Interviewer: The target is a type II toxin-antitoxin system RelE/ParE family toxin from Pseudomonadota: MKQVEWSEEARTEIREIIEHIASDNPYAADRVEKRIHGAISRLRYFNSGRLGRVEGTFEKLVPKTNYIIAYSLRRSKVFILHIIHAARNWPKGRWPD

The starting design is an antibody Fv: VH: EVQLVQSGAEVKKPGESLKISCKGSGYSDTYLNIGWVRQMPGKGLEWMGIINIYFNITRYSPSFQGQVTISADKSITTAYLQWSSLKASDTAMYYCARLEFPGQKLDLYWGQGTLVTVSS VL: DIVMTQTPLSSPVTLGQPASISCRSSQSLVLSNGDNLLSWLQQRPGQPPRLLIYKASDRASGVPDRFSGSGAGTDFTLKISRVEAEDVGVYYCMQLRQKPYTFGGGTKVEIK

Folding the sequences together gives this model.
């Protein structure tokens, strides 16, 4: 079982996502928080994501949301790089923004 | 069932630092949102802020922003409330509370409280 | 911040008689789905607060049915149909509609 580490970018992104949703509906924010938590918890055991658009990374769509976890793997770690809204026209080889 | 156990009562002098704790029992890798609430002697309840222990996301009430630090250690399922320099006006009971919105319901469970007394 | 105004400040009640507590918010507490994010708390002497009512009218687990909540928008009421000795304490309304969460000033219920 791998340890989870977060980039500063991902911490900022998850905060902004949850605060935005909660301003309108705290129940929806609670659901999204729990779905993201669940998806990351599964990545500690199994790499269920696909190859990411940035070299050396992976991507996991969070089930029942429009959010993607961008991450990398090390021997004992899952490193969460970004939490990004799914978009059809992401720049090739780069994350949006 | 989730139990919140807070650290014991504190007697301090102005200018001293303090860190009090709120431990969720029965959890080892648990998703928790913990709020902190102040109750000054003979007064009502005041929301100070909230932390998501798993994501380490903190939101302060504006009147408490910069006055206290809310932090967590998810490895022991513990939230903290901390002052760098206590004032006599910080004398109060401090509660932690678990706040969750599961399935269109509300989980709002309270710790037993930590009495902080700050006097010369 | 949403200001919560609670009346009365004190409610002395004869044992077995009803009590009614009013709470008014400075802004609507309604979500887009129609739910009102107003809770009622009870604080018995020397104890932490306890959730009684959430979403204006839903009783929390283990709360006796003599407690009922009503109201919508900005005006809410907690009723105790028959006050018992264990109901002595301070009652708070609390809004969870937006951060920062805020409380009413409290209503002390006591037996006269």
């Amino acid at each position: 079982m791998k340890q989870v580490e977060w980039s500063e970018e991902a911490r900022t992104e998850i905060r902004e996502i949850i605060e935005h949703i909660a301003s309108d509906n705290p129940y929806a924010a609670d659901r999204v928080e729990k779905r993201i938590h669940g998806a990351i918890s599964r990545l500690r055991y199994f790499n269920s994501g696909r190859l990411g658009r940035v070299e050396g990374t992976f991507e996991k769509l969070v089930p029942k949301t429009n959010y993607i976890i961008a991450y990398s793997l090390r021997r004992s770690k899952v490193f969460i790089l970004h939490i990004i809204h799914a978009a059809r026209n992401w720049p090739k080889g780069r994350w949006p923004d | 069932e989730v139990q919140l156990v807070q650290s014991g009562a504190e007697v301090k002098k102005p200018g001293e630092s303090l860190k009090i704790s709120c431990k969720g029992s029965g959890y080892s890798d648990t998703y928790l949102n913990i709020g902190w609430v102040r109750q000054m002697p003979g007064k009502g309840l005041e929301w100070m802020g909230i932390i998501n222990i798993y994501f380490n996301i903190t939101r302060y009430s504006p009147s408490f922003q910069g006055q206290v630090t809310i932090s967590a250690d998810k490895s022991i399922t513990t939230a903290y409330l901390q002052w760098s320099s206590l004032k006599a006006s910080d004398t109060a009971m401090y509660y932690c509370a678990r706040l969750e919105f599961p399935g269109q319901k509300l989980d709002l469970y309270w710790g037993q409280g930590t009495l902080v007394t700050v006097s010369s | 911040d949403i200001v919560m105004t609670q009346t009365p400040l004190s409610s002395p009640v004869t044992l077995g008689q009803p009590a009614s507590i009013s709470c008014r918010s400075s802004q609507s507490l309604v979500l887009s789905n129609g739910d009102n994010l107003l809770s009622w708390l009870q604080q018995r002497p020397g104890q932490p607060p306890r959730l009684l009512i959430y979403k204006a009218s839903d009783r929390a687990s283990g709360v006796p049915d003599r407690f009922s909540g009503s109201g919508a928008g900005t005006d809410f009421t907690l009723k105790i149909s028959r006050v018992e000795a264990e109901d002595v304490g301070v009652y708070y309304c609390m809004q969870l509609r937006q951060k920062p969460y805020t409380f009413g000033g409290g209503t002390k219920v006591e037996i006269k």

How does it sit?

Designer: All structures and binding effects here are computed, not measured. Numbering is sequential along each chain; binder residues carry VH or VL, and unlabelled residues are the target's.

The Fv covers a mostly helical surface. VH Phe55 nestles among Trp6, Ile14, Glu33, Ile36 and His37, while VH Phe101, VL Leu31 and VL Leu37 cover Pro26 and Tyr27. Salt bridges join VH Arg59 to Glu19 and VH Glu100 to Lys34.

Interviewer: The first round is VH Tyr54→Trp, where tyrosine rests against His37. Improvement or regression?

Designer: A predicted improvement, and it becomes the working design. Tryptophan keeps His37 and reaches Trp6 and Ile40, so extra buried surface probably helps in this setting.

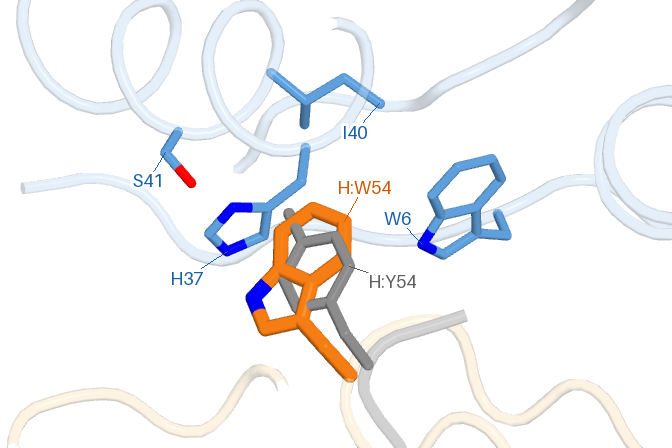
VH Tyr54→Trp is shown with the old side chain gray, the new orange, and target Trp6, His37 and Ile40 blue. In every panel, a dashed line is a polar contact in that particular model; some don't hold up in repeat predictions, and the text doesn't count them.

Interviewer: VH Pro102 grazes Asp30 and Lys34. Does Pro102→Ile impair binding?

Designer: No, predicted binding is preserved. Isoleucine only brushes Tyr27 and Lys34, apparently adding little. Proline stays.

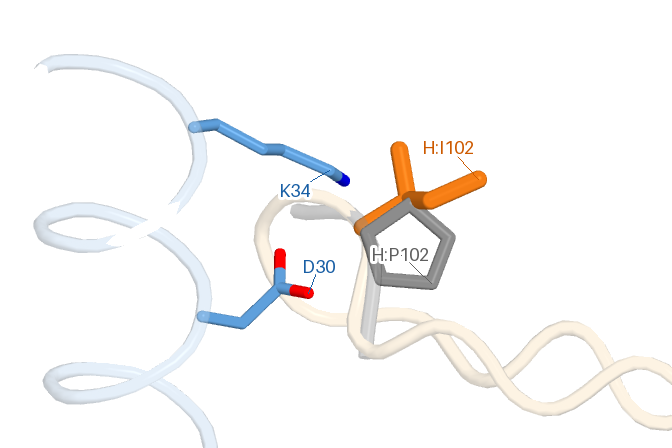
VH Pro102→Ile appears beside Asp30 and Lys34.

Interviewer: VH Asn33 just reaches Glu33. Is Asn33→Lys harmful or helpful?

Designer: Neither, the predictions suggest, so it isn't kept. Lysine forms salt bridges with Asp30 and Glu33, but stripping water from those charges may cancel the benefit.

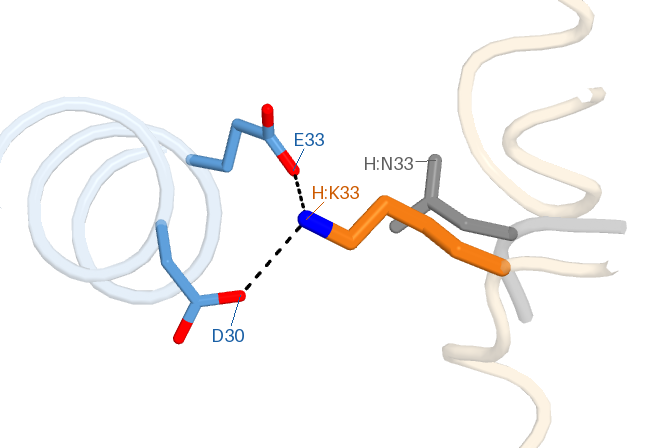
VH Asn33→Lys appears with Asp30 and Glu33.

Interviewer: VL Lys55 skims Tyr27. Is Lys55→Asp an improvement or a regression?

Designer: A large predicted regression, and it is dropped. The Fv can no longer be placed reliably. Reversing the charge may be unfavorable against this acidic site, though the faint original contact explains little.

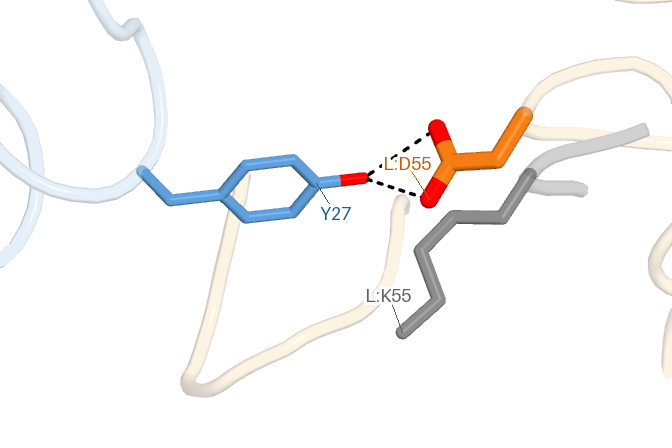
VL Lys55→Asp appears near Tyr27.

Interviewer: VH Ile57 lies against Ile14 and Arg15. Does Ile57→Glu impair binding?

Designer: Yes, severely in the prediction, so isoleucine stays. No dependable arrangement emerges. A carboxylate probably suits this nonpolar contact poorly, even with Arg15 nearby.

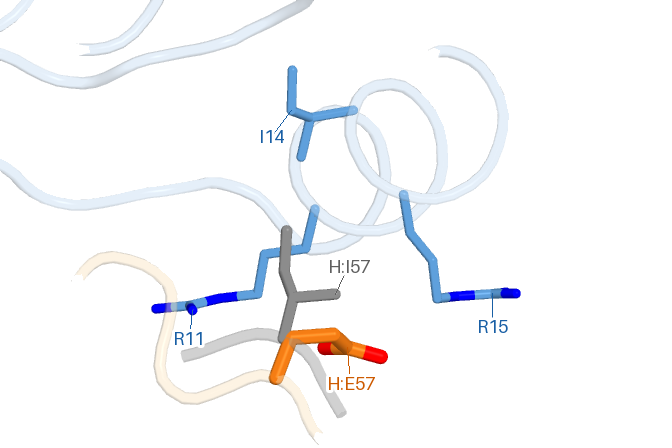
VH Ile57→Glu appears with Arg11, Ile14 and Arg15.

Interviewer: Take VH Asn52→Arg, VH Pro102→Ile and VL Gln98→Lys together. The asparagine hydrogen-bonds to Glu33, the proline grazes Asp30 and Lys34, and the glutamine has no lasting contact. Harmful or helpful?

Designer: Helpful, by prediction, and all three enter the working design. VH Arg52 lies against Ile18 and forms salt bridges with Asp30 and Glu33. VH Ile102 makes only glancing contacts, and VL Lys98 none that persist. Elsewhere, VH Lys105 gains a backbone hydrogen bond with Tyr27. Arginine's reach and charge offer a plausible explanation, but this round doesn't isolate it.

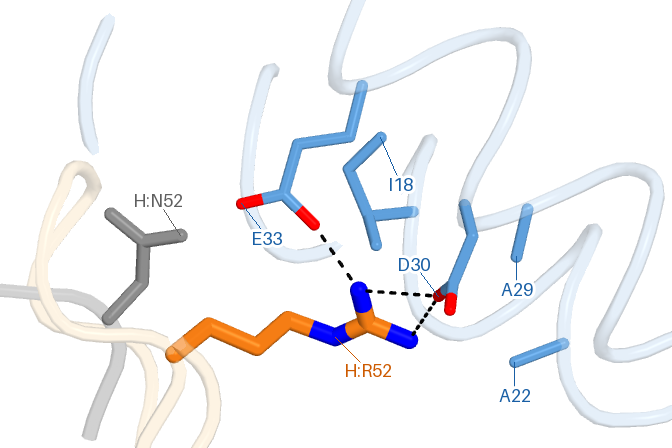
VH Asn52→Arg appears with Ile18, Asp30 and Glu33.

Interviewer: VH Ser28 has no regular target partner. Is Ser28→Asp an improvement or a regression?

Designer: Neither; it is predicted to perform on par. Aspartate finds no partner either, which may be why. Serine stays.

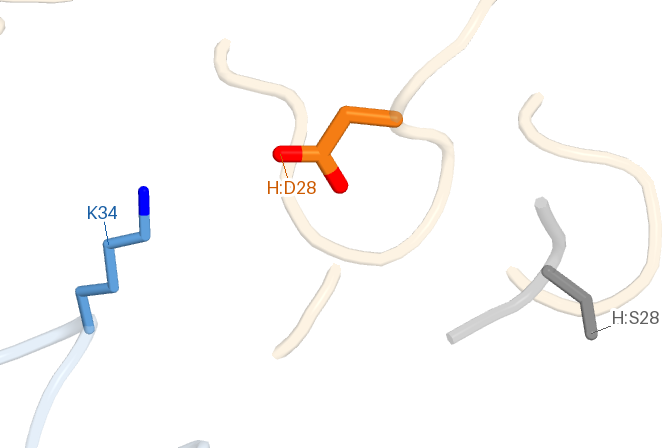
VH Ser28→Asp appears near Lys34, with the old binder laid onto the new pose.

Interviewer: VH Asn33 now brushes Asp30 and Glu33. Does Asn33→Lys impair this working design?

Designer: No, modelled binding holds, but asparagine stays. Lysine pairs with Asp30 while VH Arg59 loses its bridge to Glu19, among other shifts that may cancel out.

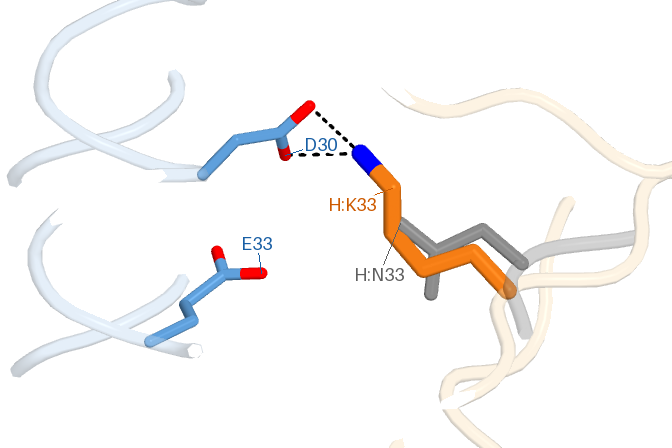
VH Asn33→Lys appears beside Asp30 and Glu33.

Interviewer: Consider VH Arg52→Tyr, VH Glu100→Gln and VH Phe101→Tyr. The arginine engages Ile18, Asp30 and Glu33, the glutamate pairs with Lys34, and the phenylalanine covers Pro26, Tyr27 and Asp30. Harmful or helpful?

Designer: Very harmful, by prediction; none is kept. VH Tyr101 preserves the ring's contacts, but VH Tyr52 merely leans on Glu33, and VH Gln100 hardly reaches Asp30 and Lys34. Lost salt bridges may contribute, though the replacements' effects can't be separated.

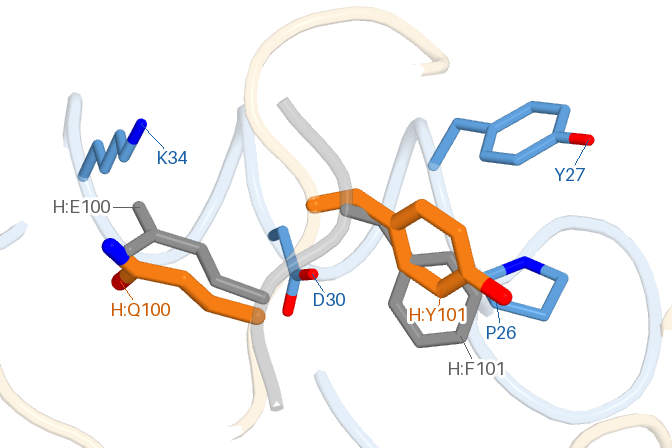
VH Phe101→Tyr and VH Glu100→Gln appear with Pro26, Tyr27, Asp30 and Lys34.

Interviewer: VH Glu100→Tyr, VL Leu31→Ser and VL Leu37→Trp replace residues touching Lys34, Asn25 and Pro26, respectively. Improvement or regression?

Designer: A predicted regression, so all are dropped. VH Tyr100 only skims Asp30, VL Ser31 skims Asp24, and VL Trp37 keeps Pro26. New polar contacts from VL Ser32 and VL Arg97 to Asp24 apparently fail to offset the combined losses.

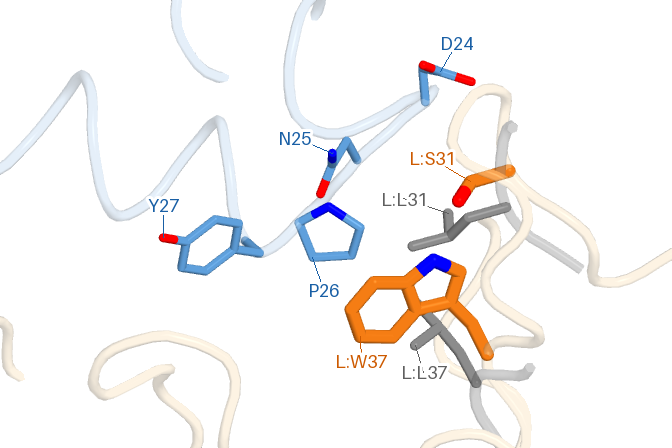
VL Leu37→Trp and VL Leu31→Ser appear with Asp24, Asn25, Pro26 and Tyr27.

Interviewer: Now VH Tyr31→Leu, VH Trp54→Ala and VH Glu100→Arg. The tyrosine hydrogen-bonds to Asp30 and Glu33, the tryptophan touches His37, and the glutamate pairs with Lys34. Is binding impaired?

Designer: No, it's predicted to be preserved, and the working design stands. VH Leu31 meets Glu33, Lys34 and His37, VH Ala54 retains His37, and VH Arg100 grazes Asp30 and Lys34. A new hydrogen bond from VH Thr30 to His37 may compensate for losses. None of the replaced side chains seems indispensable in this combination.

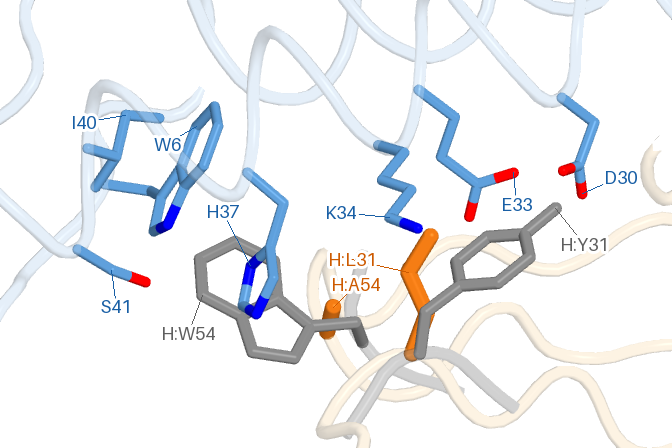
VH Tyr31→Leu and VH Trp54→Ala appear with Asp30, Glu33, Lys34 and His37.

Interviewer: VH Phe55 still sits among Trp6, Ile14, Glu33, Ile36 and His37. Is Phe55→Ile harmful or helpful?

Designer: Harmful, the predictions suggest, and it is dropped. Isoleucine gains a backbone hydrogen bond with Arg11 but keeps only Trp6 and Ile14 from that pocket. It is probably too short to fill the space.

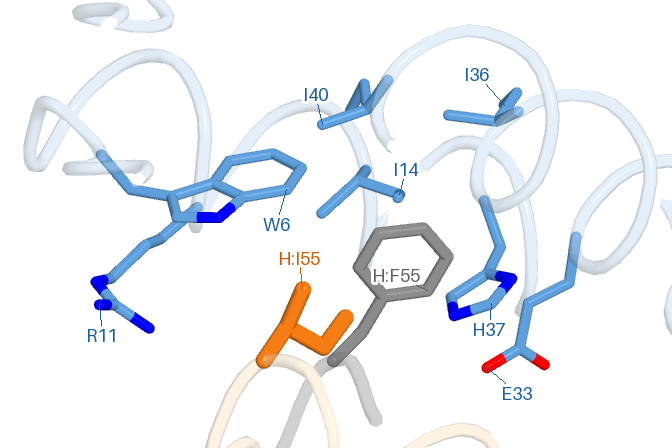
VH Phe55→Ile appears among Trp6, Ile14, Ile36 and His37.

Interviewer: And VH Phe55→Met, in the same pocket: improvement or regression?

Designer: A predicted regression, so phenylalanine stays. Methionine reaches Trp6, Ile14 and Glu33, with the same backbone bond, but misses Ile36 and His37. VH Arg52 also loses its bridge to Asp30. A flexible chain seems a poor substitute for the flat ring.

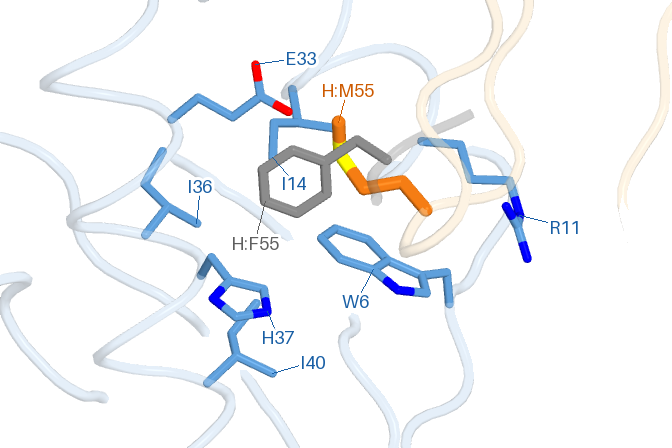
VH Phe55→Met appears among Trp6, Ile14, Ile36 and His37.

Interviewer: VL Asp35 makes no persistent target contact. Does Asp35→Thr impair binding?

Designer: Not at all; predicted binding is enhanced, and threonine joins the working design. It has no lasting contact either, though VH Asp29 gains a hydrogen bond to His37. Removing negative charge may ease repulsion from the acidic site, but local contacts don't explain the gain.

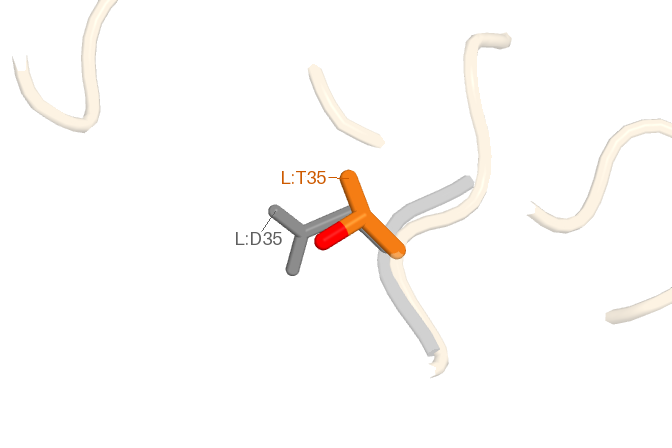
VL Asp35→Thr appears with no target residue close enough to draw.

Interviewer: VH Leu106 lightly brushes Tyr27. Is Leu106→Ile an improvement or a regression?

Designer: A predicted regression, so leucine stays. Isoleucine brushes Tyr27 too, but VH Asp29 loses its hydrogen bond to His37, and VH Tyr31 lets go of Asp30. Branching nearer the backbone may shift the loops.

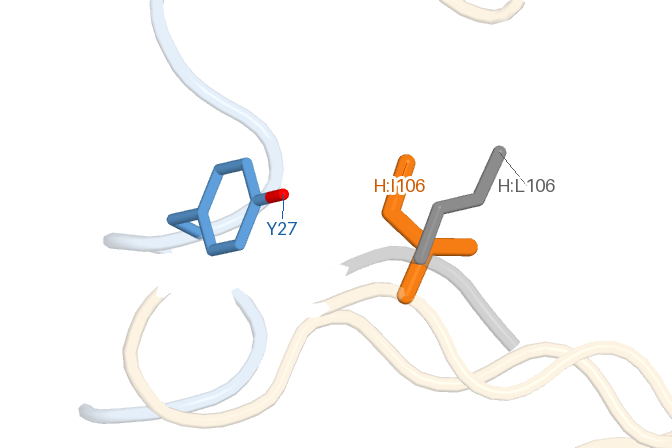
VH Leu106→Ile appears near Tyr27.

Interviewer: VH Phe55 now touches Ile40 along with its earlier partners. Is Phe55→Tyr harmful or helpful?

Designer: Very harmful, as modelled, and it isn't kept. Tyrosine hydrogen-bonds to Glu33 and His37 and keeps Ile14, but loses Trp6, Ile36 and Ile40. Satisfying its hydroxyl probably draws the ring away from those nonpolar residues.

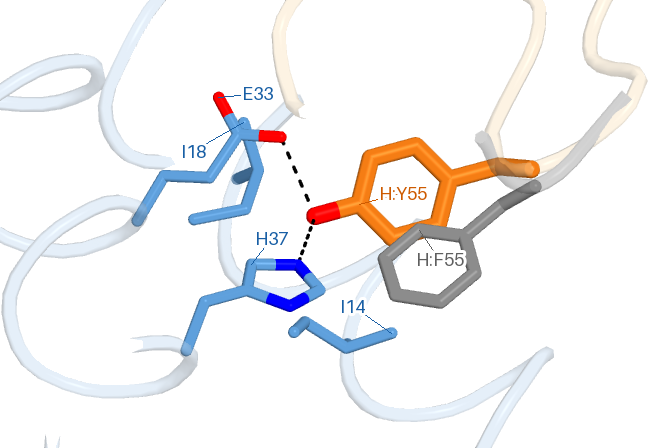
VH Phe55→Tyr appears with Ile14, Glu33 and His37, with the old binder laid onto the new pose.

Interviewer: Which design is best overall?

Designer: The one carrying VH Asn52→Arg, VH Tyr54→Trp, VH Pro102→Ile, VL Asp35→Thr and VL Gln98→Lys. It is predicted to bind far better than the start, with a confidently modelled interface: VH: EVQLVQSGAEVKKPGESLKISCKGSGYSDTYLNIGWVRQMPGKGLEWMGIIRIWFNITRYSPSFQGQVTISADKSITTAYLQWSSLKASDTAMYYCARLEFIGQKLDLYWGQGTLVTVSS VL: DIVMTQTPLSSPVTLGQPASISCRSSQSLVLSNGTNLLSWLQQRPGQPPRLLIYKASDRASGVPDRFSGSGAGTDFTLKISRVEAEDVGVYYCMQLRKKPYTFGGGTKVEIK

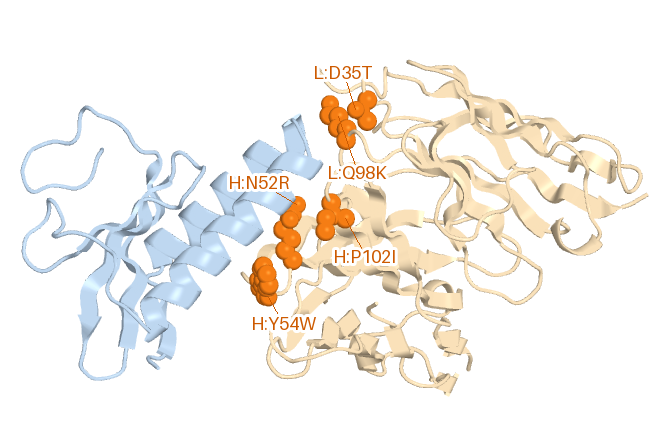
The whole complex shows the target pale blue, the binder pale orange, and side chains differing from the start as orange spheres.

Interviewer: What does this target want from a binder?

Designer: The predictions favor phenylalanine at VH 55, filling the pocket of Trp6, Ile14, Ile36, His37 and Ile40, and a nonpolar side chain at VH 57 beside Ile18. The favored design meets Glu19, Asp30 and Glu33 with positive charge from VH Arg52, supported at Glu19 by VH Arg59 and VL Lys99. Hydrophobic VH Phe101, VL Leu31 and VL Leu37 cover Asn25 through Tyr27. VH 31, 54 and 100 appear more adaptable, and an added salt bridge from VH 33 brings no net gain.

They also favor threonine over aspartate at VL 35, and argue against acids at VH 57 or VL 55, isoleucine at VH 106, and aliphatic or hydroxyl-bearing substitutes for VH Phe55.